Editing a nanobody against a winged helix-turn-helix regulator from Cetobacterium

The target is a winged helix-turn-helix transcriptional regulator from Cetobacterium, or possibly one domain of it, with the sequence: MKIREKYTCPLELAYDILKGKWKMVILYQIHWRGKASLSELENDIVGINQKMLLQHLKELMKFGFVEKYNYEGYPLRVEYFLTENRGKKVVKVLEMMQDIGKEILDEIEK

The starting binder is a nanobody (VHH) of 114 residues: DVQLQESGGGLVQAGGSLRLSCAASGSVSKFKVMGWWRQAPGKEREFVARIDRKGDTALADSVKGRFTISIDSAENTLALQMNRLKPEDTAVYYCFAFKFYPYWGQGTQVTVSS

Predicted structure:
């Protein structure tokens, strides 16, 4: 995605990077696993395919939330993990969003 | 509602071993991921180990080769076997479980003396 020329608030930039159906869920799934393979993420995130997952991971890495590690050997394996600074910061935000979502979901499912 | 309770913490000398257990109020097979995080005084909570529904495990580099995570289906518990403990392993160890929402235990203190 492209950076806007003007923002009212830095919150808008963070939202632009993180918004959409899957980016926050991808980050949260990596968090609970410590590190995650592409197949683990694809299997556990409803509705995502591998092409979309790779596109989102690329963008999240570009903005410093995620890093990858390439394992040597056969078969070739790649695992993704959250960065120490920006990745850890976003987890705190996601935890609060998860709490709100759970409260609302519990009310709907009553 | 899910409740998690840790046990097995305590004081141990460096080089020793401890086995932590985590009991869940329901079947442990229901969770997508279960695991352990720890928090040392004055530090942020850090990942230790996790196991998924298929039995695939991952451990933090700092504990790899020393700690083993497992599920005991007969006792319906998650376990963390901690061997060759070091003073830097001193922390409160939290059990966590994830299905749709994260659930946390109250924590158990592990203290490793030199």
């Amino acid at each position: 995605m492209k950076i806007r020329e003007k923002y009212t608030c830095p919150l808008e930039l963070a939202y632009d990077i993180l918004k959409g159906k899957w980016k926050m869920v991808i980050l949260y799934q990596i968090h609970w696993r410590g590190k995650a393979s592409l197949s683990e993420l694809e299997n556990d995130i409803v509705g995502i395919n591998q092409k979309m997952l790779l596109q989102h991971l690329k963008e999240l890495m570009k903005f410093g939330f995620v890093e990858k590690y390439n394992y040597e050997g056969y078969p070739l394996r790649v695992e993704y993990f959250l960065t120490e600074n920006r990745g850890k910061k976003v987890v705190k935000v996601l935890e609060m969003m998860q709490d709100i979502g759970k409260e609302i979901l519990d009310e709907i499912e009553k | 509602d899910v409740q998690l309770q840790e046990s097995g913490g305590g004081l141990v000398q460096a080089g020793g071993s401890l086995r932590l257990s985590c009991a869940a109020s329901g079947s442990v097979s229901k969770f997508k991921v279960m695991g352990w995080w720890r928090q040392a005084p004055g530090k942020e909570r850090e990942f230790v180990a996790r196991i998924d529904r298929k039995g695939d495990t991952a451990l933090a580099d700092s504990v790899k080769g020393r700690f083993t995570i497992s599920i005991d289906s007969a006792e319906n518990t998650l376990a963390l076997q901690m061997n060759r403990l070091k003073p830097e392993d001193t922390a409160v160890y939290y059990c966590f479980a994830f299905k749709f929402y994260p659930y946390w235990g109250q924590g158990t203190q592990v203290t490793v003396s030199s």

Residues are numbered sequentially along each chain, so nanobody positions follow no antibody numbering scheme. All structures and outcomes described here are predicted by calculation, and none has been measured in the laboratory.

The site spans helical target residues, including Y28, H31, W32, R33, E40 and Q98, and the loop residues G34 and K35. In the starting model, the binder's CDR3 residues F96, F98 and P102 and its framework residue W104 gather around target W32, while framework residues W37 and F47 lie against target H31 and R33–G34, respectively. Binder V33 in CDR1 touches target R33, and CDR2 brings R50, D52 and D56 near target E40. Each round edits the best design so far, called the parent, and is compared with it. Edits always refer to the binder.

1. Y101S+P102W, in CDR3, is disfavored by the calculation. In the parent, binder Y101 rests against target Q98 and K102, and binder P102 against target W32 and Q98. The variant cannot be placed on the target with confidence, so its contacts are unknown. Serine removes an aromatic surface, while tryptophan puts a bulky ring where a compact proline restrained the loop. Either could be responsible, and neither is carried forward.

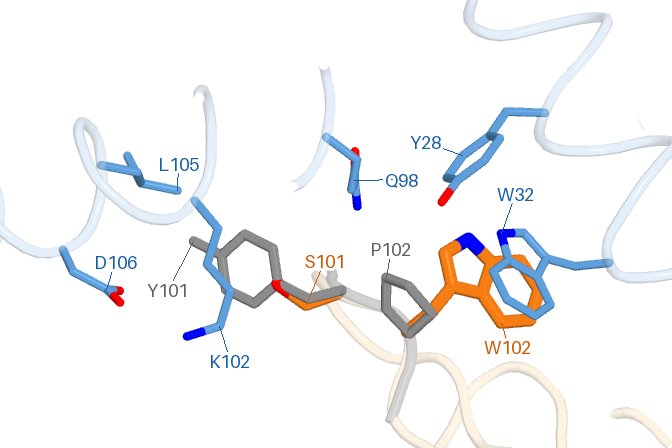
Y101S+P102W laid onto the parent's pose near target Y28, W32, Q98 and K102, with old side chains in gray, new ones in orange and target residues in blue. Each close-up shows one of several predicted models, with close polar atoms joined by dashes; only those that persist from model to model count as bonds in the text.

2. K32Q, in CDR1, gives a predicted gain. The lysine only grazes target D44, despite their opposite charges. The glutamine sits against D44, hydrogen bonds to its backbone and also forms a hydrogen bond with target Q29. An amide can both donate and accept hydrogen bonds, which probably suits this polar patch better than a terminal positive charge does. The variant becomes the parent.

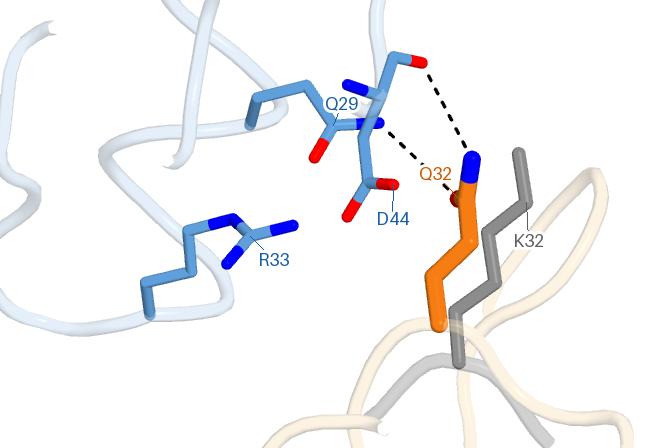
K32Q with target Q29, R33 and D44.

3. R50Y+D52W, in CDR2, brings a large predicted loss. In the parent, binder R50 lies along target R33, hydrogen bonds to the backbone of R33 and K35, and forms a salt bridge with target E40. Binder D52 pairs with target R33. Each also has a like charge nearby, R33 for the arginine and E40 for the aspartate. No reliable pose emerges for the variant. Large aromatic rings would remove those repulsions, but they cannot reproduce the salt bridges and may crowd the site. The loss cannot be assigned to either edit alone, and the parent stands.

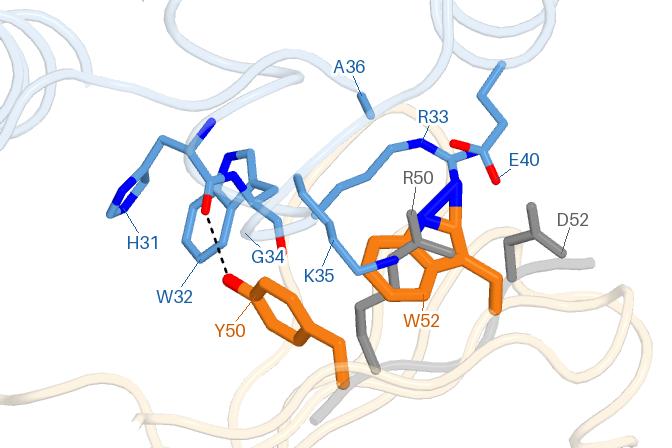
R50Y+D52W with target R33, G34, K35 and E40 among the surrounding residues.

4. V33F+D52T, spanning CDR1 and CDR2, is favored by the calculation. Valine at binder position 33 touches only target R33, whereas phenylalanine reaches target W32 as well. Threonine at binder position 52 gives up the salt bridge to target R33, escapes the repulsion from target E40, and only brushes either residue. A ring is well suited to lying against tryptophan and arginine, and a small neutral residue avoids a conflict between mixed charges, so both edits may contribute. Both are carried forward.

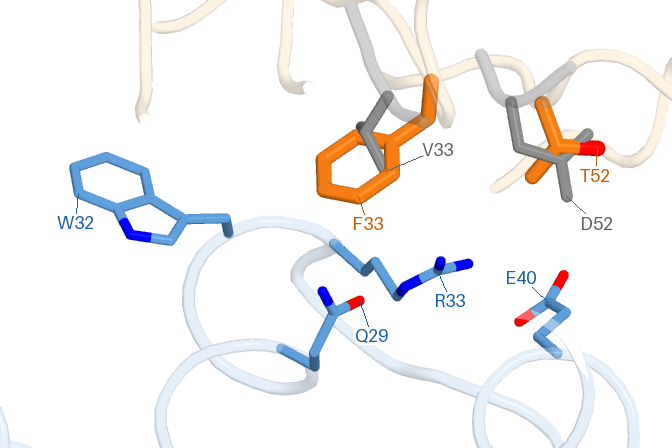
V33F+D52T with target Q29, W32, R33 and E40.

5. F33V+A58L, in CDR1 and CDR2, is strongly disfavored by the calculation. Restoring valine removes the contact between binder position 33 and target W32. Leucine at position 58 touches target G34 in addition to K35, which the alanine already reached. Elsewhere, binder F47 loses its contacts with target R33 and G34, and binder R50 loses its salt bridge to target E40. The smaller residue at 33 may leave a gap, or the larger one at 58 may push the target loop away from its partners. The parent keeps F33 and A58.

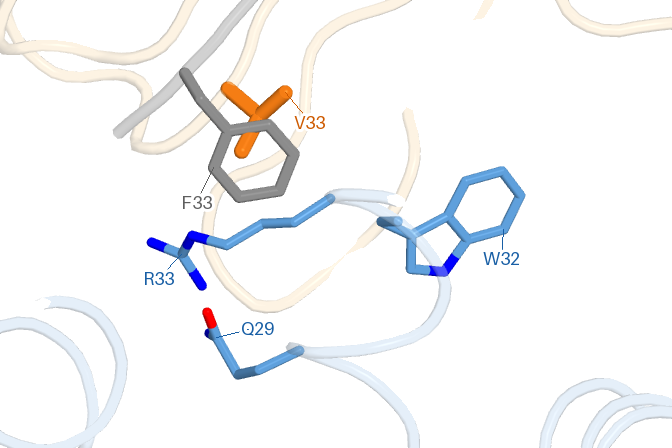
The F33V edit with target Q29, W32 and R33.

6. R53K, in CDR2, leaves the prediction essentially unchanged. The arginine forms a salt bridge with target D44, while the shorter lysine keeps the charge but finds no stable partner on the target. This particular bridge therefore seems to contribute little, as is common for ion pairs exposed to water. The parent retains R53.

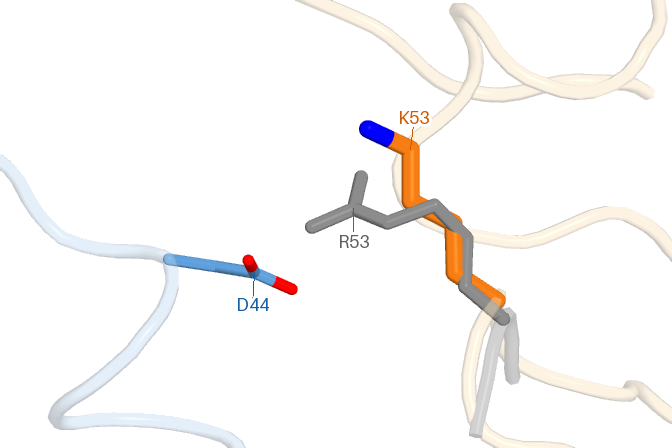
R53K with target D44.

7. F98M, in CDR3, is neither favored nor disfavored by the calculation. In the current parent, binder F98 lies against target W32, and methionine keeps that contact while extending to target Y28. A flexible, unbranched hydrophobic chain can apparently stand in for the phenyl ring, although reaching Y28 brings no evident advantage by itself. The edit is not adopted.

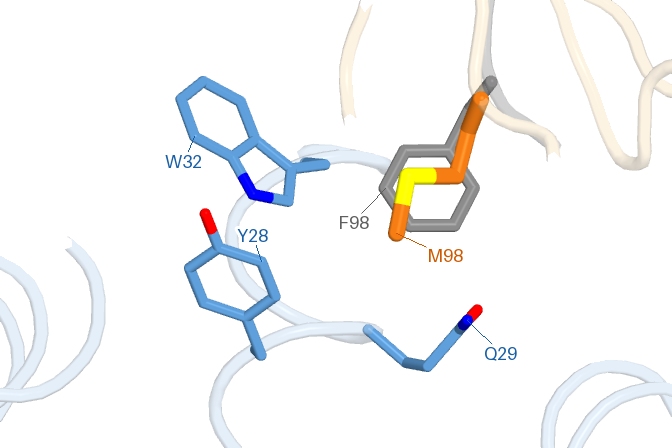
F98M with target Y28, Q29 and W32.

8. L59E+F98V, in CDR2 and CDR3, results in a predicted loss. Binder L59 makes only glancing contact with target K35, and the glutamate that replaces it forms no lasting contact, despite the opposite charge on offer. Valine at position 98 still touches target W32, as phenylalanine did, so the contacts alone do not explain the result. A short, branched side chain may cover the tryptophan less well, but an effect of L59E cannot be excluded. Both edits are discarded.

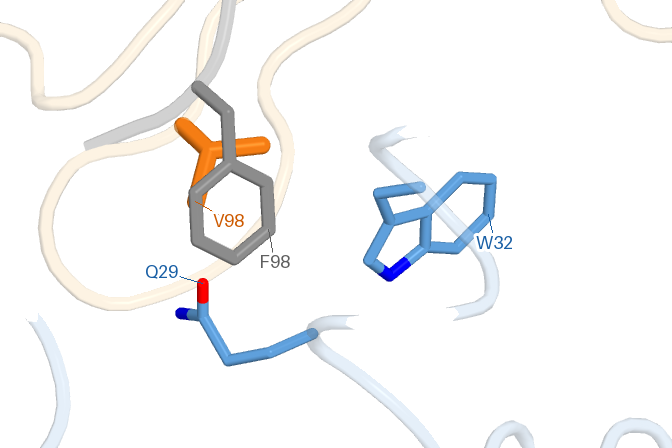
The F98V edit with target Q29 and W32.

9. Q32W+T52Q, in CDR1 and CDR2, produces a large predicted loss. The tryptophan at binder position 32 merely skims target Q29 and D44, forfeiting the glutamine's hydrogen bonds to them. At position 52, glutamine makes more contact than threonine did, hydrogen bonding to target R33 and resting on target E40. The broken bonds at position 32 are the more obvious explanation, though the longer side chain at 52 is not tested separately. The parent is unchanged.

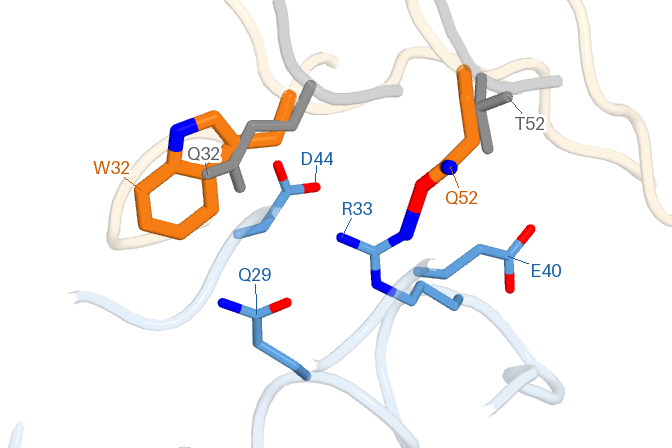
Q32W+T52Q with target Q29, R33, E40 and D44.

10. F100R, in CDR3, makes no appreciable difference to the prediction. The phenylalanine lies against target L105, whereas the arginine only brushes L105 and E109 and forms no salt bridge with the glutamate. Weakening this hydrophobic contact seems to cost little, which suggests a peripheral position. F100 stays.

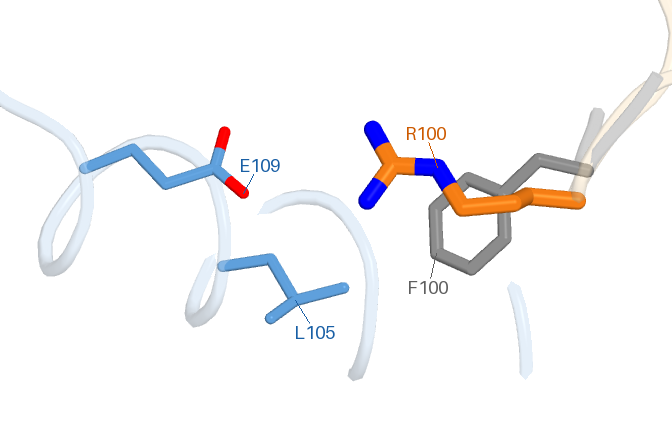
F100R with target L105 and E109.

11. F100K likewise comes out about level with the parent in the calculation. The contact with target L105 disappears, and the binder's backbone at position 100 hydrogen bonds to target Q98. That bond does not require lysine, since the starting design makes it with phenylalanine. Position 100 thus appears to tolerate a long basic side chain as readily as an aromatic one. The parent again keeps F100.

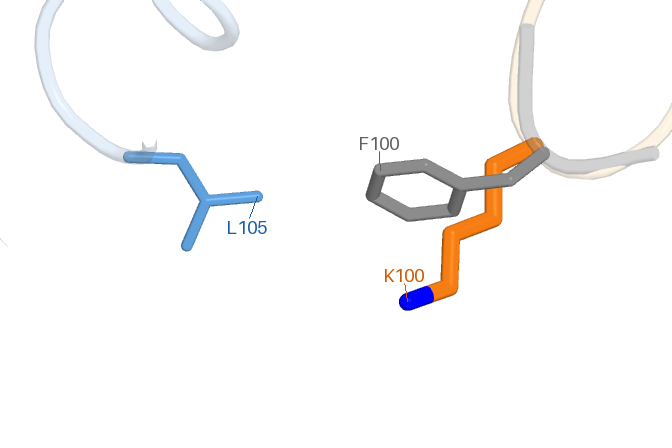
F100K with target L105.

12. F98Y+Y101G, in CDR3, yields a predicted gain. Tyrosine at binder position 98 contacts both target Y28 and W32, where the parent's phenylalanine reaches only W32. Glycine at 101 gives up the old side chain's packing against target Q98 and K102, leaving only a faint contact with Q98. The new tyrosine may fit the aromatic pair better, and the flexible glycine may let the loop settle, but their shares cannot be separated. The result does show that a ring at position 101 is dispensable in this setting. Both edits enter the parent.

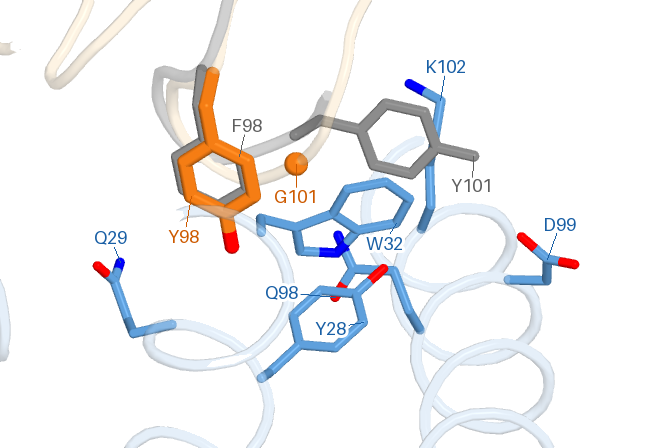
F98Y+Y101G with target Y28, Q29, W32, Q98, D99 and K102.

13. F96L, in CDR3, is favored by the calculation. Although larger, the phenylalanine makes only marginal contact with target W32, whereas leucine packs against it. Elsewhere, the salt bridge between binder R53 and target D44 reappears, though round 6 suggests that it matters little. More plausibly, leucine's shape fits the space beside the tryptophan better than a rigid, flat ring does. L96 is carried forward.

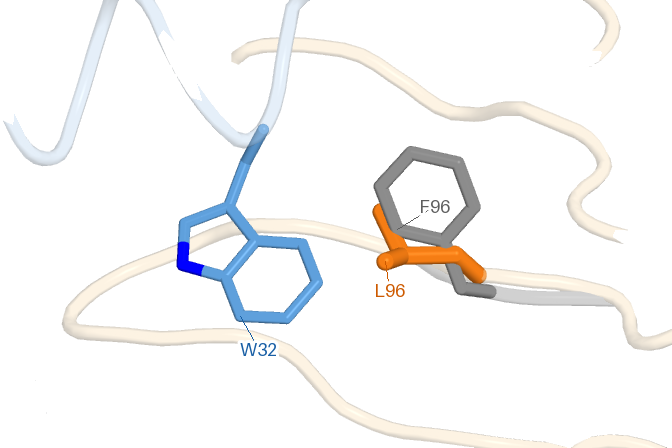
F96L with target W32.

14. Y98L, in CDR3, incurs a large predicted loss. Leucine keeps the contact with target W32 but no longer reaches target Y28, and the backbone hydrogen bond from binder F100 to target Q98 is also lost. Because this is a single edit, it shows that the side chain at binder position 98 matters in this parent. Methionine matched phenylalanine earlier, while valine was part of a predicted loss, so the problem is probably the short reach and branched shape of leucine more than the absence of a ring. Y98 is retained.

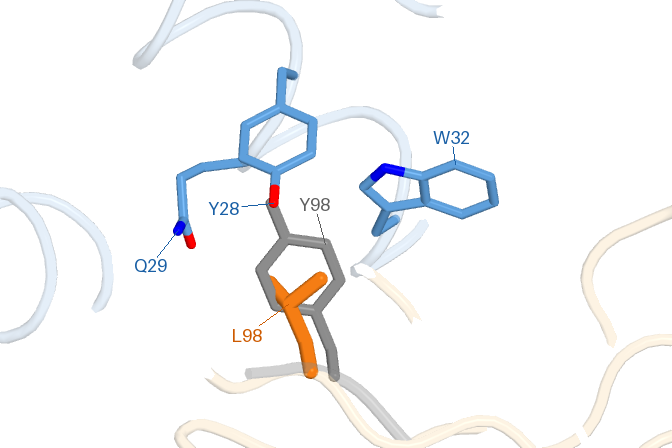
Y98L with target Y28, Q29 and W32.

15. D56K, in CDR2, registers as neither a predicted gain nor a predicted loss. The aspartate sits near the like charge of target E40. Lysine removes that repulsion, lies against E40 and hydrogen bonds to target S37. These contacts look more favorable and do not explain the level outcome, although water may screen the charges here. The parent keeps D56.

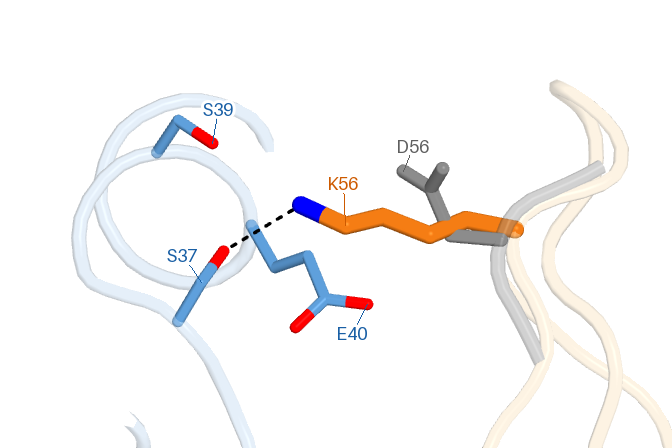
D56K with target S37, S39 and E40.

16. Q32K, which restores the original CDR1 residue, is disfavored by the calculation. Lysine now packs against target D44 and hydrogen bonds to its backbone, but the glutamine's bond to target Q29 is missing. The salt bridge from binder R53 to target D44 and the contact of binder F100 with target L105 also disappear. Together with round 2, this shows a preference for glutamine over lysine in two different backgrounds, probably because the amide links Q29 and D44. The parent keeps Q32.

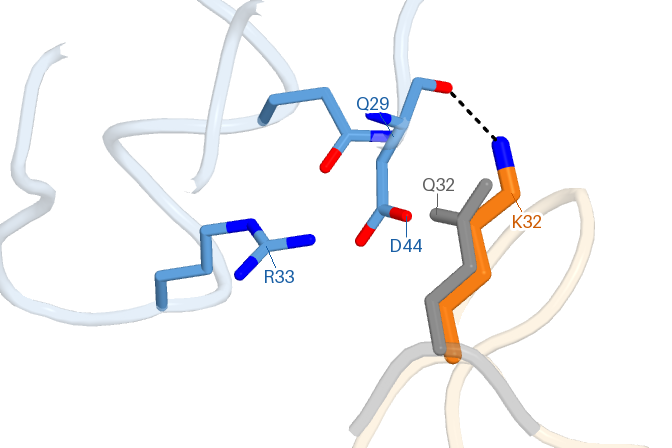
Q32K with target Q29, R33 and D44.

The best design overall is the variant from round 13, which carries K32Q+V33F+D52T+F96L+F98Y+Y101G. It represents a large predicted gain over the starting nanobody, and its interface is modelled with confidence. Its sequence is: DVQLQESGGGLVQAGGSLRLSCAASGSVSKFQFMGWWRQAPGKEREFVARITRKGDTALADSVKGRFTISIDSAENTLALQMNRLKPEDTAVYYCLAYKFGPYWGQGTQVTVSS

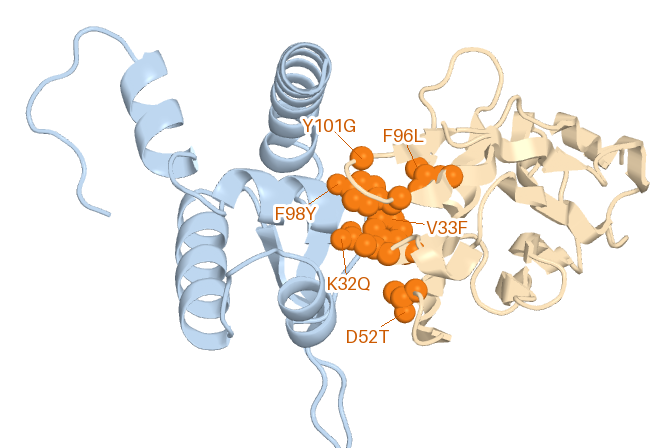
The final complex, with the target in pale blue, the binder in pale orange and the side chains that differ from the start as orange spheres.

The predictions favor a binder that encloses target W32 in well-fitted hydrophobic side chains. Binder F33, W37, L96, Y98, P102 and W104 all contact it, and Y98 and P102 also reach target Y28. The clearest preferences in this cluster are for leucine over phenylalanine at position 96 and tyrosine over leucine at 98. Phenylalanine at 33, threonine at 52 and glycine at 101 are favored only as members of paired edits.

Beside this cluster, the predictions favor glutamine at binder position 32, hydrogen bonding to target Q29 and the backbone of D44. They also support keeping binder R50, which engages target E40 and the backbone of R33 and K35, although it is never edited alone. Binder positions 53, 56 and 100 appear tolerant of the substitutions tried. The changes to avoid, according to the calculation, are lysine at 32 and short, branched side chains at 98. Paired edits add weaker warnings against bulky rings at 32, 50, 52 and 102, and against shrinking position 33 while enlarging 58.